Interviewer: The target is an extradiol ring-cleavage dioxygenase from Actinomycetota, or possibly one domain of it, and the design is an 84-residue minibinder.

The target sequence is MSLDRFNPDLAVHRLVQELKRDRILREEFERDPAAVAERSGLSAAEVAAIRGRDFKALFELGMHPFLLGQLSRLIFGTTEGTATSAAAEALVASLRGEDAPAS

The starting binder is SLEDIFFQITLIELKFAKEYLLEMVKKMKKKNPNISKEEIKKFIKEEIAFFLEGVLPFVPFSPEKLKEIRKKAKKVIKDVLKKN

Computed backbone of the complex, before any changes:
Amino acid sequence: MSLDRFNPDLAVHRLVQELKRDRILREEFERDPAAVAERSGLSAAEVAAIRGRDFKALFELGMHPFLLGQLSRLIFGTTEGTATSAAAEALVASLRGEDAPAS
Amino acid sequence: SLEDIFFQITLIELKFAKEYLLEMVKKMKKKNPNISKEEIKKFIKEEIAFFLEGVLPFVPFSPEKLKEIRKKAKKVIKDVLKKN
Repeated sequence: MSLDRFNPDLAVHRLVQELKRDRILREEFERDPAAVAERSGLSAAEVAAIRGRDFKALFELGMHPFLLGQLSRLIFGTTEGTATSAAAEALVASLRGEDAPAS
Repeated sequence: SLEDIFFQITLIELKFAKEYLLEMVKKMKKKNPNISKEEIKKFIKEEIAFFLEGVLPFVPFSPEKLKEIRKKAKKVIKDVLKKN
């Protein structure tokens, strides 16, 4: 169950909330997501996952799938519709179990 | 079609939003048992508004799909508030 994995204290959850309230920070994040994550005090594992666009790793660290979807859009930005589509499709497949063979 | 795929993804994300918001309201009440319904409502509405702002401007949904997305989003807000 996704709630058993959910870690409400995960620092990336805090970063996403900050990004929602700060347009300038969002613009910086779109340009260099790993640098913003590092500066915001995310763990090394979280920063590495963001740098590598490893959404499965973030999910396994305890990120909620709602916030994970929002994060993926923040990482790919609003300027690559095709990339946004591919990220969203990969997220849906992963959450339906199609992209999670280790379960 | 691409529009249909994004529409289904958006509906799935709204289902996850409901689950997430129910958990976060529980946490907010545990941290502050005196939290007002107005503050809870504000949080829920802001979360849904941010989600919609990240999707709706970037996908040219038909008027029918836009109406359904907005209807489902309003229902998420109502359902979370009714349980809290």

Where is the site?

Designer: It is a surface of helices and loops that includes the target's N-terminal region, Gln17 and Lys20, the stretch from His64 to Leu74, and residues out to Ala88. Two binder helices lie against it. All structures and binding effects here are model predictions, and experiments might show something different.

Interviewer: What does A17M do?

Designer: Binder Ala17, in the first helix, rests against target Phe66. The change is predicted to destabilize the complex. Methionine still reaches that ring, but its extra length probably fits less comfortably.

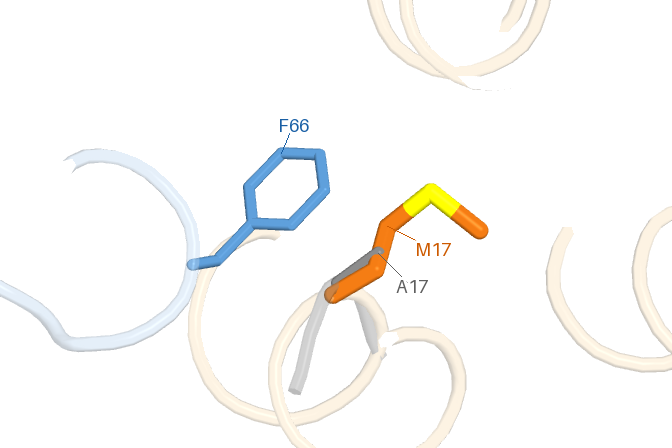
A17M beside target Phe66, with the old side chain gray, the new one orange and target residues blue. Only one of the repeated predictions is pictured each time, with dashes for its possible hydrogen bonds; the text goes by what most predictions agree on, which may be fewer bonds.

Interviewer: And A17I, at the same contact?

Designer: That is a large predicted loss, with no reliable placement of the binder. Both larger residues do worse than alanine, which suggests a tight space where isoleucine's branch near the backbone is especially awkward.

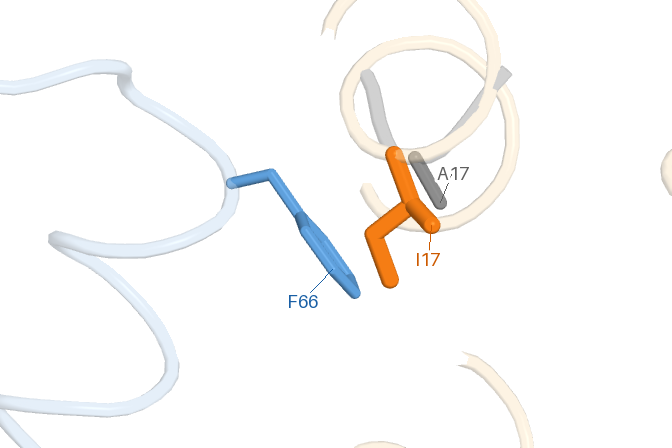
A17I overlaid on the parent's pose, with target Phe66.

Interviewer: How about E47P?

Designer: Binder Glu47, in the second helix, hydrogen-bonds to target Gln17 and forms a salt bridge with target Lys20. Computed binding goes down sharply, and the binder's position becomes uncertain. Proline can make neither interaction and may also distort the helix.

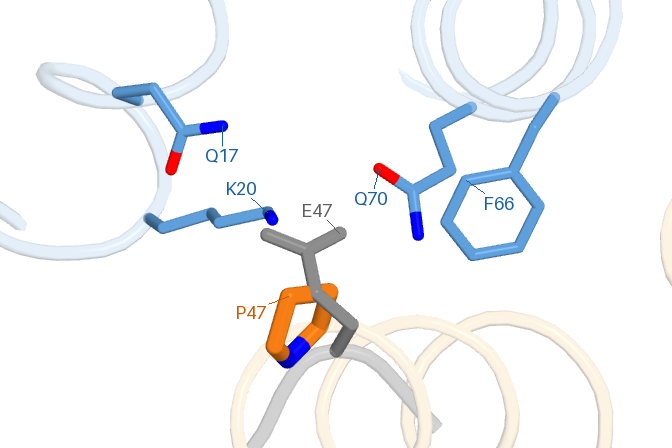
E47P with target Gln17, Lys20, Phe66 and Gln70.

Interviewer: What happens with L2A?

Designer: Binder Leu2, at the start of the first helix, only grazes target Glu89. The mutant is predicted to bind much more weakly and has no dependable pose. So slight a contact does not explain the result.

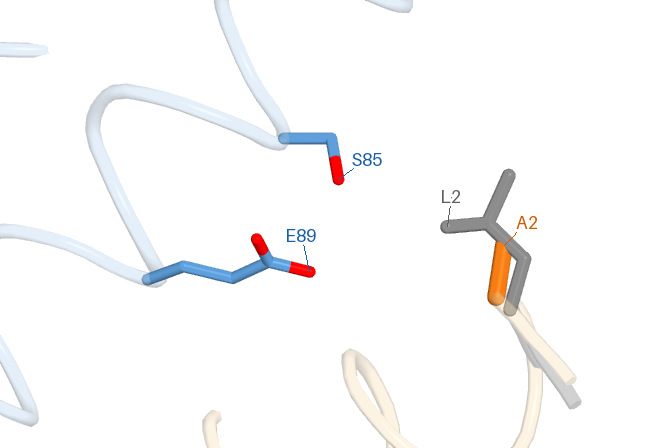
L2A overlaid on the parent's pose, near target Ser85 and Glu89.

Interviewer: And K27S, farther along that helix?

Designer: Binder Lys27 lies against target Pro8 and pairs with the charge of target Asp9. The change is predicted to be harmless, with no advantage either, so it is not kept. Serine makes no lasting contact, and binder Val55 also loses touch with target Arg73. The lysine's salt bridge may be worth little, as is common for ion pairs exposed to water.

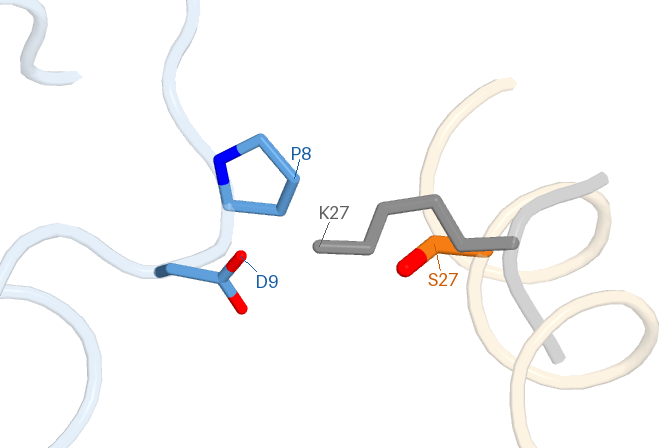
K27S with target Pro8 and Asp9.

Interviewer: What about I9P?

Designer: Binder Ile9, in the first helix, sits against target Ala88 and Val92. Computed binding goes down, and no clear pose emerges. Proline lacks the backbone hydrogen that a helix uses for bonding, so the cause could be helix disruption as much as lost packing.

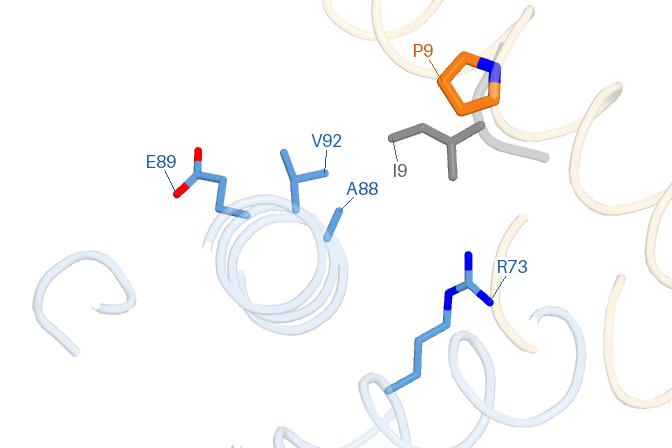
I9P with target Arg73, Ala88, Glu89 and Val92.

Interviewer: How does Y20R fare?

Designer: Binder Tyr20, also in the first helix, nestles among target Phe6, His64, Phe66 and Leu67 and hydrogen-bonds to target Gln17. Arginine is predicted to be very harmful. The binder cannot be placed with confidence, probably because a flexible, charged chain is a poor substitute for a ring in this largely nonpolar pocket.

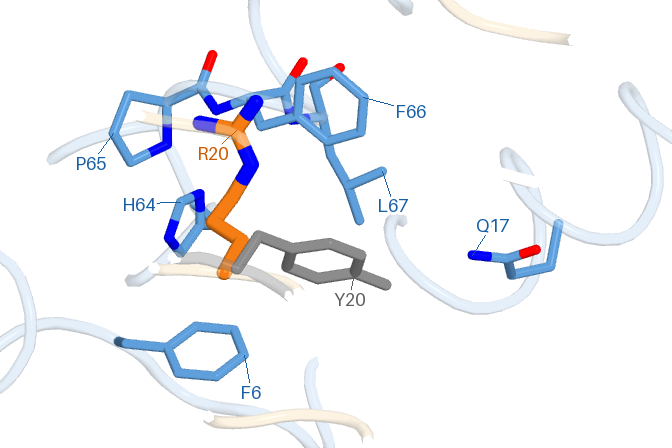
Y20R overlaid on the parent's pose, among target Phe6, Gln17, His64, Phe66 and Leu67.

Interviewer: And F16L, one turn away?

Designer: Binder Phe16 covers target Pro65, Phe66 and Leu95. The predicted loss is large, leaving the bound arrangement unresolved. Leucine is hydrophobic too, so the ring's size and flat face seem to matter.

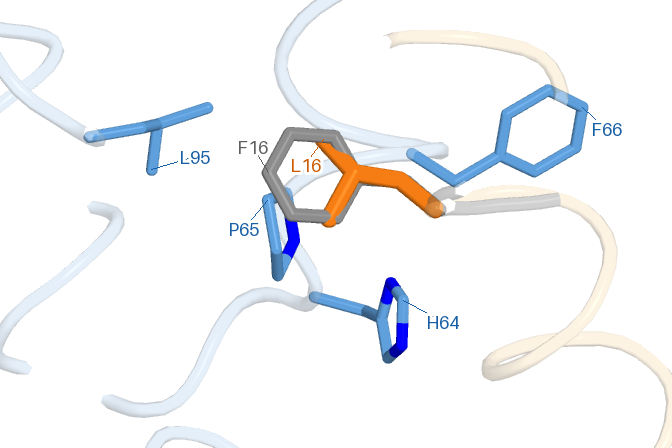
F16L overlaid on the parent's pose, with target Pro65, Phe66 and Leu95.

Interviewer: What does Y20W do?

Designer: It replaces the binder tyrosine that sits in the pocket around target Phe66 and bonds to target Gln17. This mutant is predicted to bind more tightly and becomes the parent. Tryptophan keeps the contacts with target Phe6, His64, Phe66 and Leu67 and adds target His13, though the hydrogen bond is gone. The broader ring likely fills the pocket well enough to outweigh that.

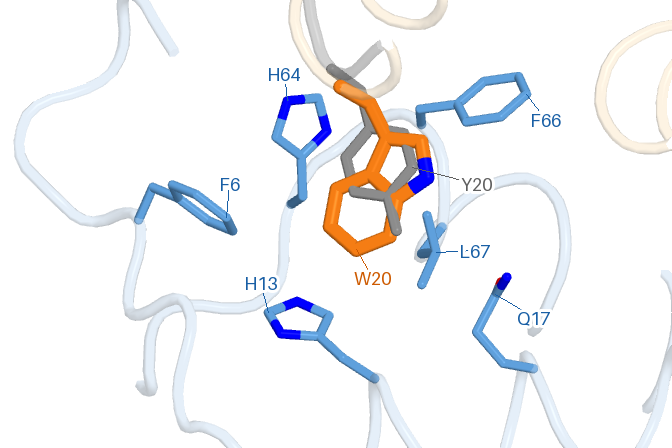
Y20W among target Phe6, His13, Gln17, His64, Phe66 and Leu67.

Interviewer: On that parent, what about V55E?

Designer: Binder Val55, in the second helix, leans on target Arg73. The change is predicted to destabilize the complex severely, and no trustworthy pose remains. Glutamate beside arginine sounds attractive, but that arginine already pairs with binder Glu13. A second acid may crowd the pair while replacing nonpolar surface.

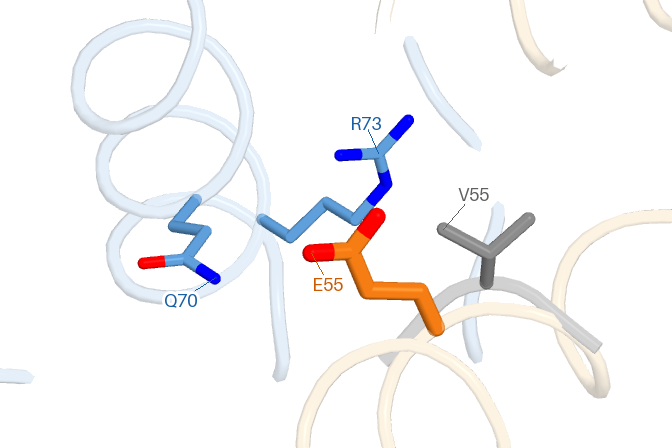
V55E overlaid on the parent's pose, with target Gln70 and Arg73.

Interviewer: And F58Q?

Designer: In the parent, binder Phe58 on the second helix lies over target Gly81 and Thr82. Glutamine brings a predicted loss. It only brushes target Arg73 and Gly77, and the binder shifts. Binder Trp20 trades target Phe6 for Pro8, binder Phe16 leaves target Phe66, and binder Lys27 loses a hydrogen bond to the backbone of target Pro8. The ring may help hold the whole binder in register.

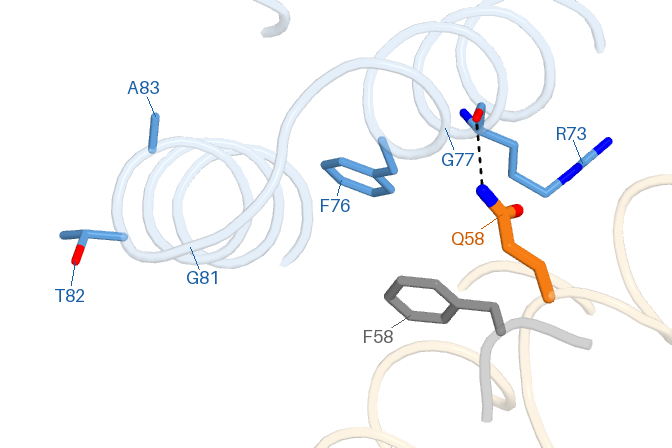
F58Q with target Arg73, Gly77, Gly81 and Thr82.

Interviewer: What if that ring becomes lysine, F58K?

Designer: The mutant is predicted to bind more weakly. Lysine meets target Gly77 in an altered pose, where binder Ile5 touches target Ala88, binder Phe6 touches target Arg73, and binder Gln8 hydrogen-bonds to target Arg96. These additions apparently do not make up for the missing ring and for binder Phe16 again leaving target Phe66.

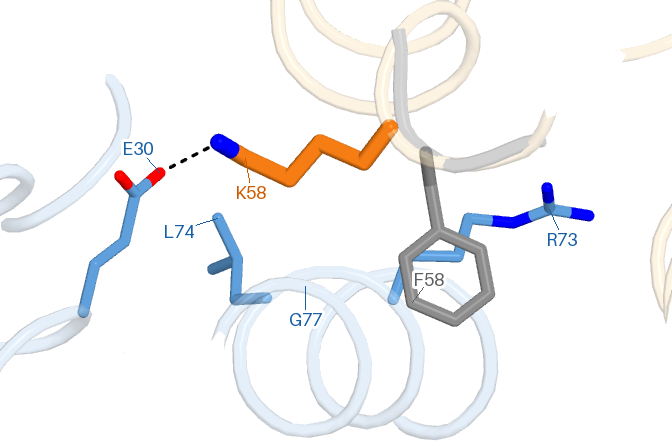
F58K with the parent overlaid on the new pose, near target Arg73, Leu74 and Gly77.

Interviewer: And valine in its place, F58V?

Designer: Computed binding goes down steeply. Valine has no stable partner, and the binder moves, bringing its Ile5, Ile9 and Thr10 to target Ala88, Leu91 and Arg73, respectively. All three replacements separate binder Phe16 from target Phe66. Reach and shape seem to count for more than hydrophobicity alone, since short, nonpolar valine does worst.

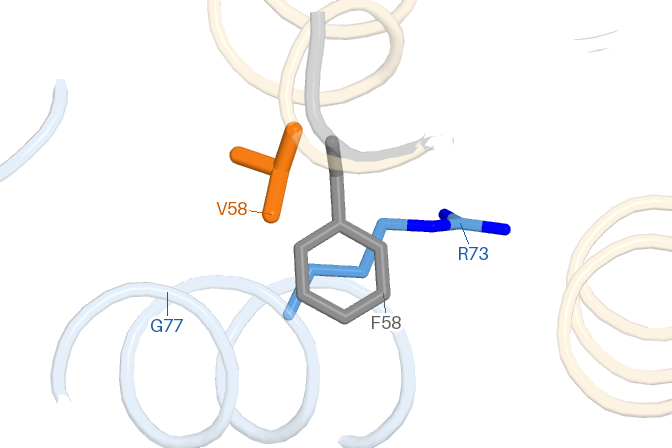
F58V with the parent overlaid on the new pose, near target Arg73 and Gly77.

Interviewer: How does F50H turn out?

Designer: Binder Phe50, in the second helix, presses against target Lys20 and Gln70. Histidine is predicted to be very harmful, with the docking left uncertain. Its smaller, more polar ring probably covers the carbon portions of those side chains less well.

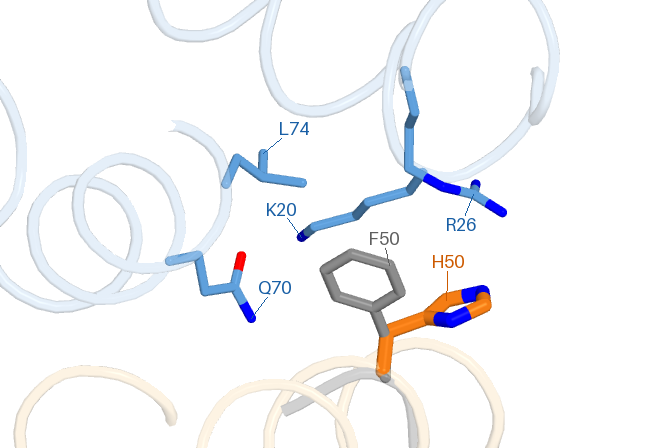
F50H overlaid on the parent's pose, with target Lys20, Arg26, Gln70 and Leu74.

Interviewer: What about E47Q?

Designer: Binder Glu47 still bonds to target Gln17, and it lies along target Lys20 while forming their salt bridge. The result is a large predicted loss without a well-defined pose. Glutamine has similar size, can hydrogen-bond and suits a helix, so the negative charge, which proline also removed, is likely what matters.

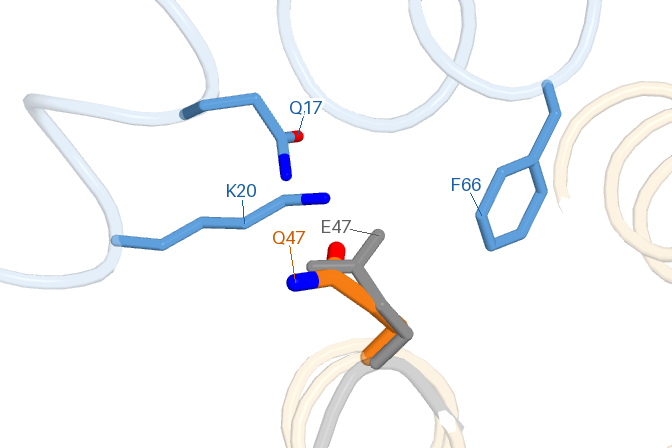
E47Q overlaid on the parent's pose, with target Gln17, Lys20 and Phe66.

Interviewer: And E23W?

Designer: Binder Glu23, in the first helix, touches target Leu3 in the starting design but has no persistent contact in the parent. Computed binding goes up, and this mutant becomes the parent. Binder Trp23 settles on target Phe6 and Pro8. Binder Trp20 gives up target Phe6 and His13 and meets target Gln17, binder Phe58 gains target Glu80, and binder Lys27 loses its bond to the backbone of target Pro8. The new ring probably buries a nonpolar patch that glutamate could not use.

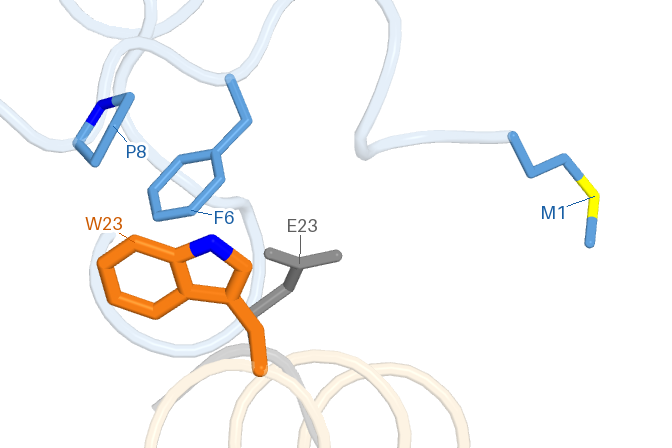
E23W with target Met1, Phe6 and Pro8.

Interviewer: What does E13V do?

Designer: Binder Glu13, in the first helix, forms the salt bridge with target Arg73. The mutant is predicted to bind far more weakly. Valine contacts target Pro65 and Phe66 in a shifted pose, while binder Phe16 leaves both for target Leu3. Binder Trp23 loses target Phe6, and binder Glu46 gains a salt bridge with target Arg96. The original ion pair likely helps keep the rings aligned with their partners.

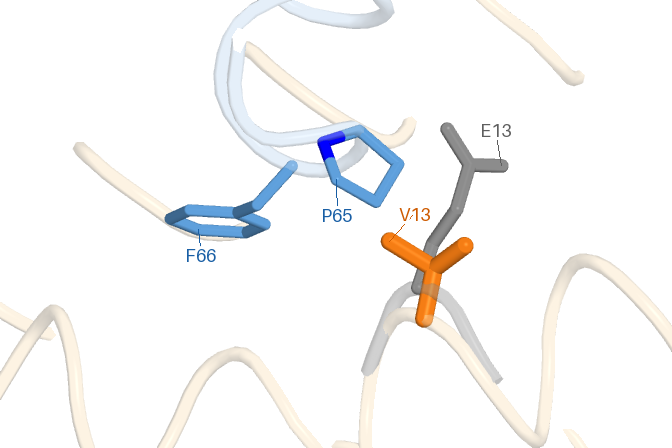
E13V with the parent overlaid on the new pose, beside target Pro65 and Phe66.

Interviewer: Which design comes out best overall?

Designer: It is Y20W+E23W, a large predicted gain over the start, with a confidently modelled interface.

Its sequence is SLEDIFFQITLIELKFAKEWLLWMVKKMKKKNPNISKEEIKKFIKEEIAFFLEGVLPFVPFSPEKLKEIRKKAKKVIKDVLKKN

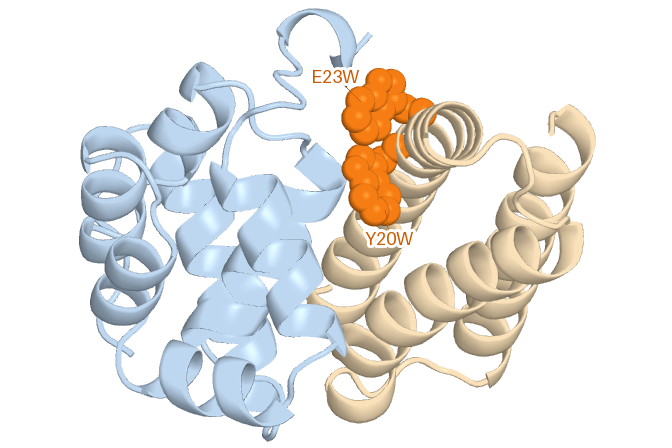
The whole final complex, with the target pale blue, the binder pale orange and the Y20W+E23W side chains as orange spheres.

Interviewer: So what does this target want from a binder?

Designer: The predictions favor broad aromatic rings along the binder's first helix: Phe16 on target Pro65 and Phe66, Trp20 among target His64, Phe66 and Leu67, and Trp23 on target Phe6 and Pro8. Among them, binder position 17 does best as a small alanine. On the second helix they favor binder Phe50 against target Lys20, nonpolar Val55 against target Arg73, and Phe58 by target Thr78, Glu80 and Thr84. Two binder acids appear to orient this packing, Glu13 paired with target Arg73 and Glu47 with target Lys20 and Gln17.

The predictions argue against neutralizing those acids, swapping the rings for smaller or more polar side chains, enlarging position 17, adding an acid at 55, or putting proline in the helices. They also favor keeping binder Leu2, for unclear reasons, while binder Lys27 appears dispensable, at least in the starting design.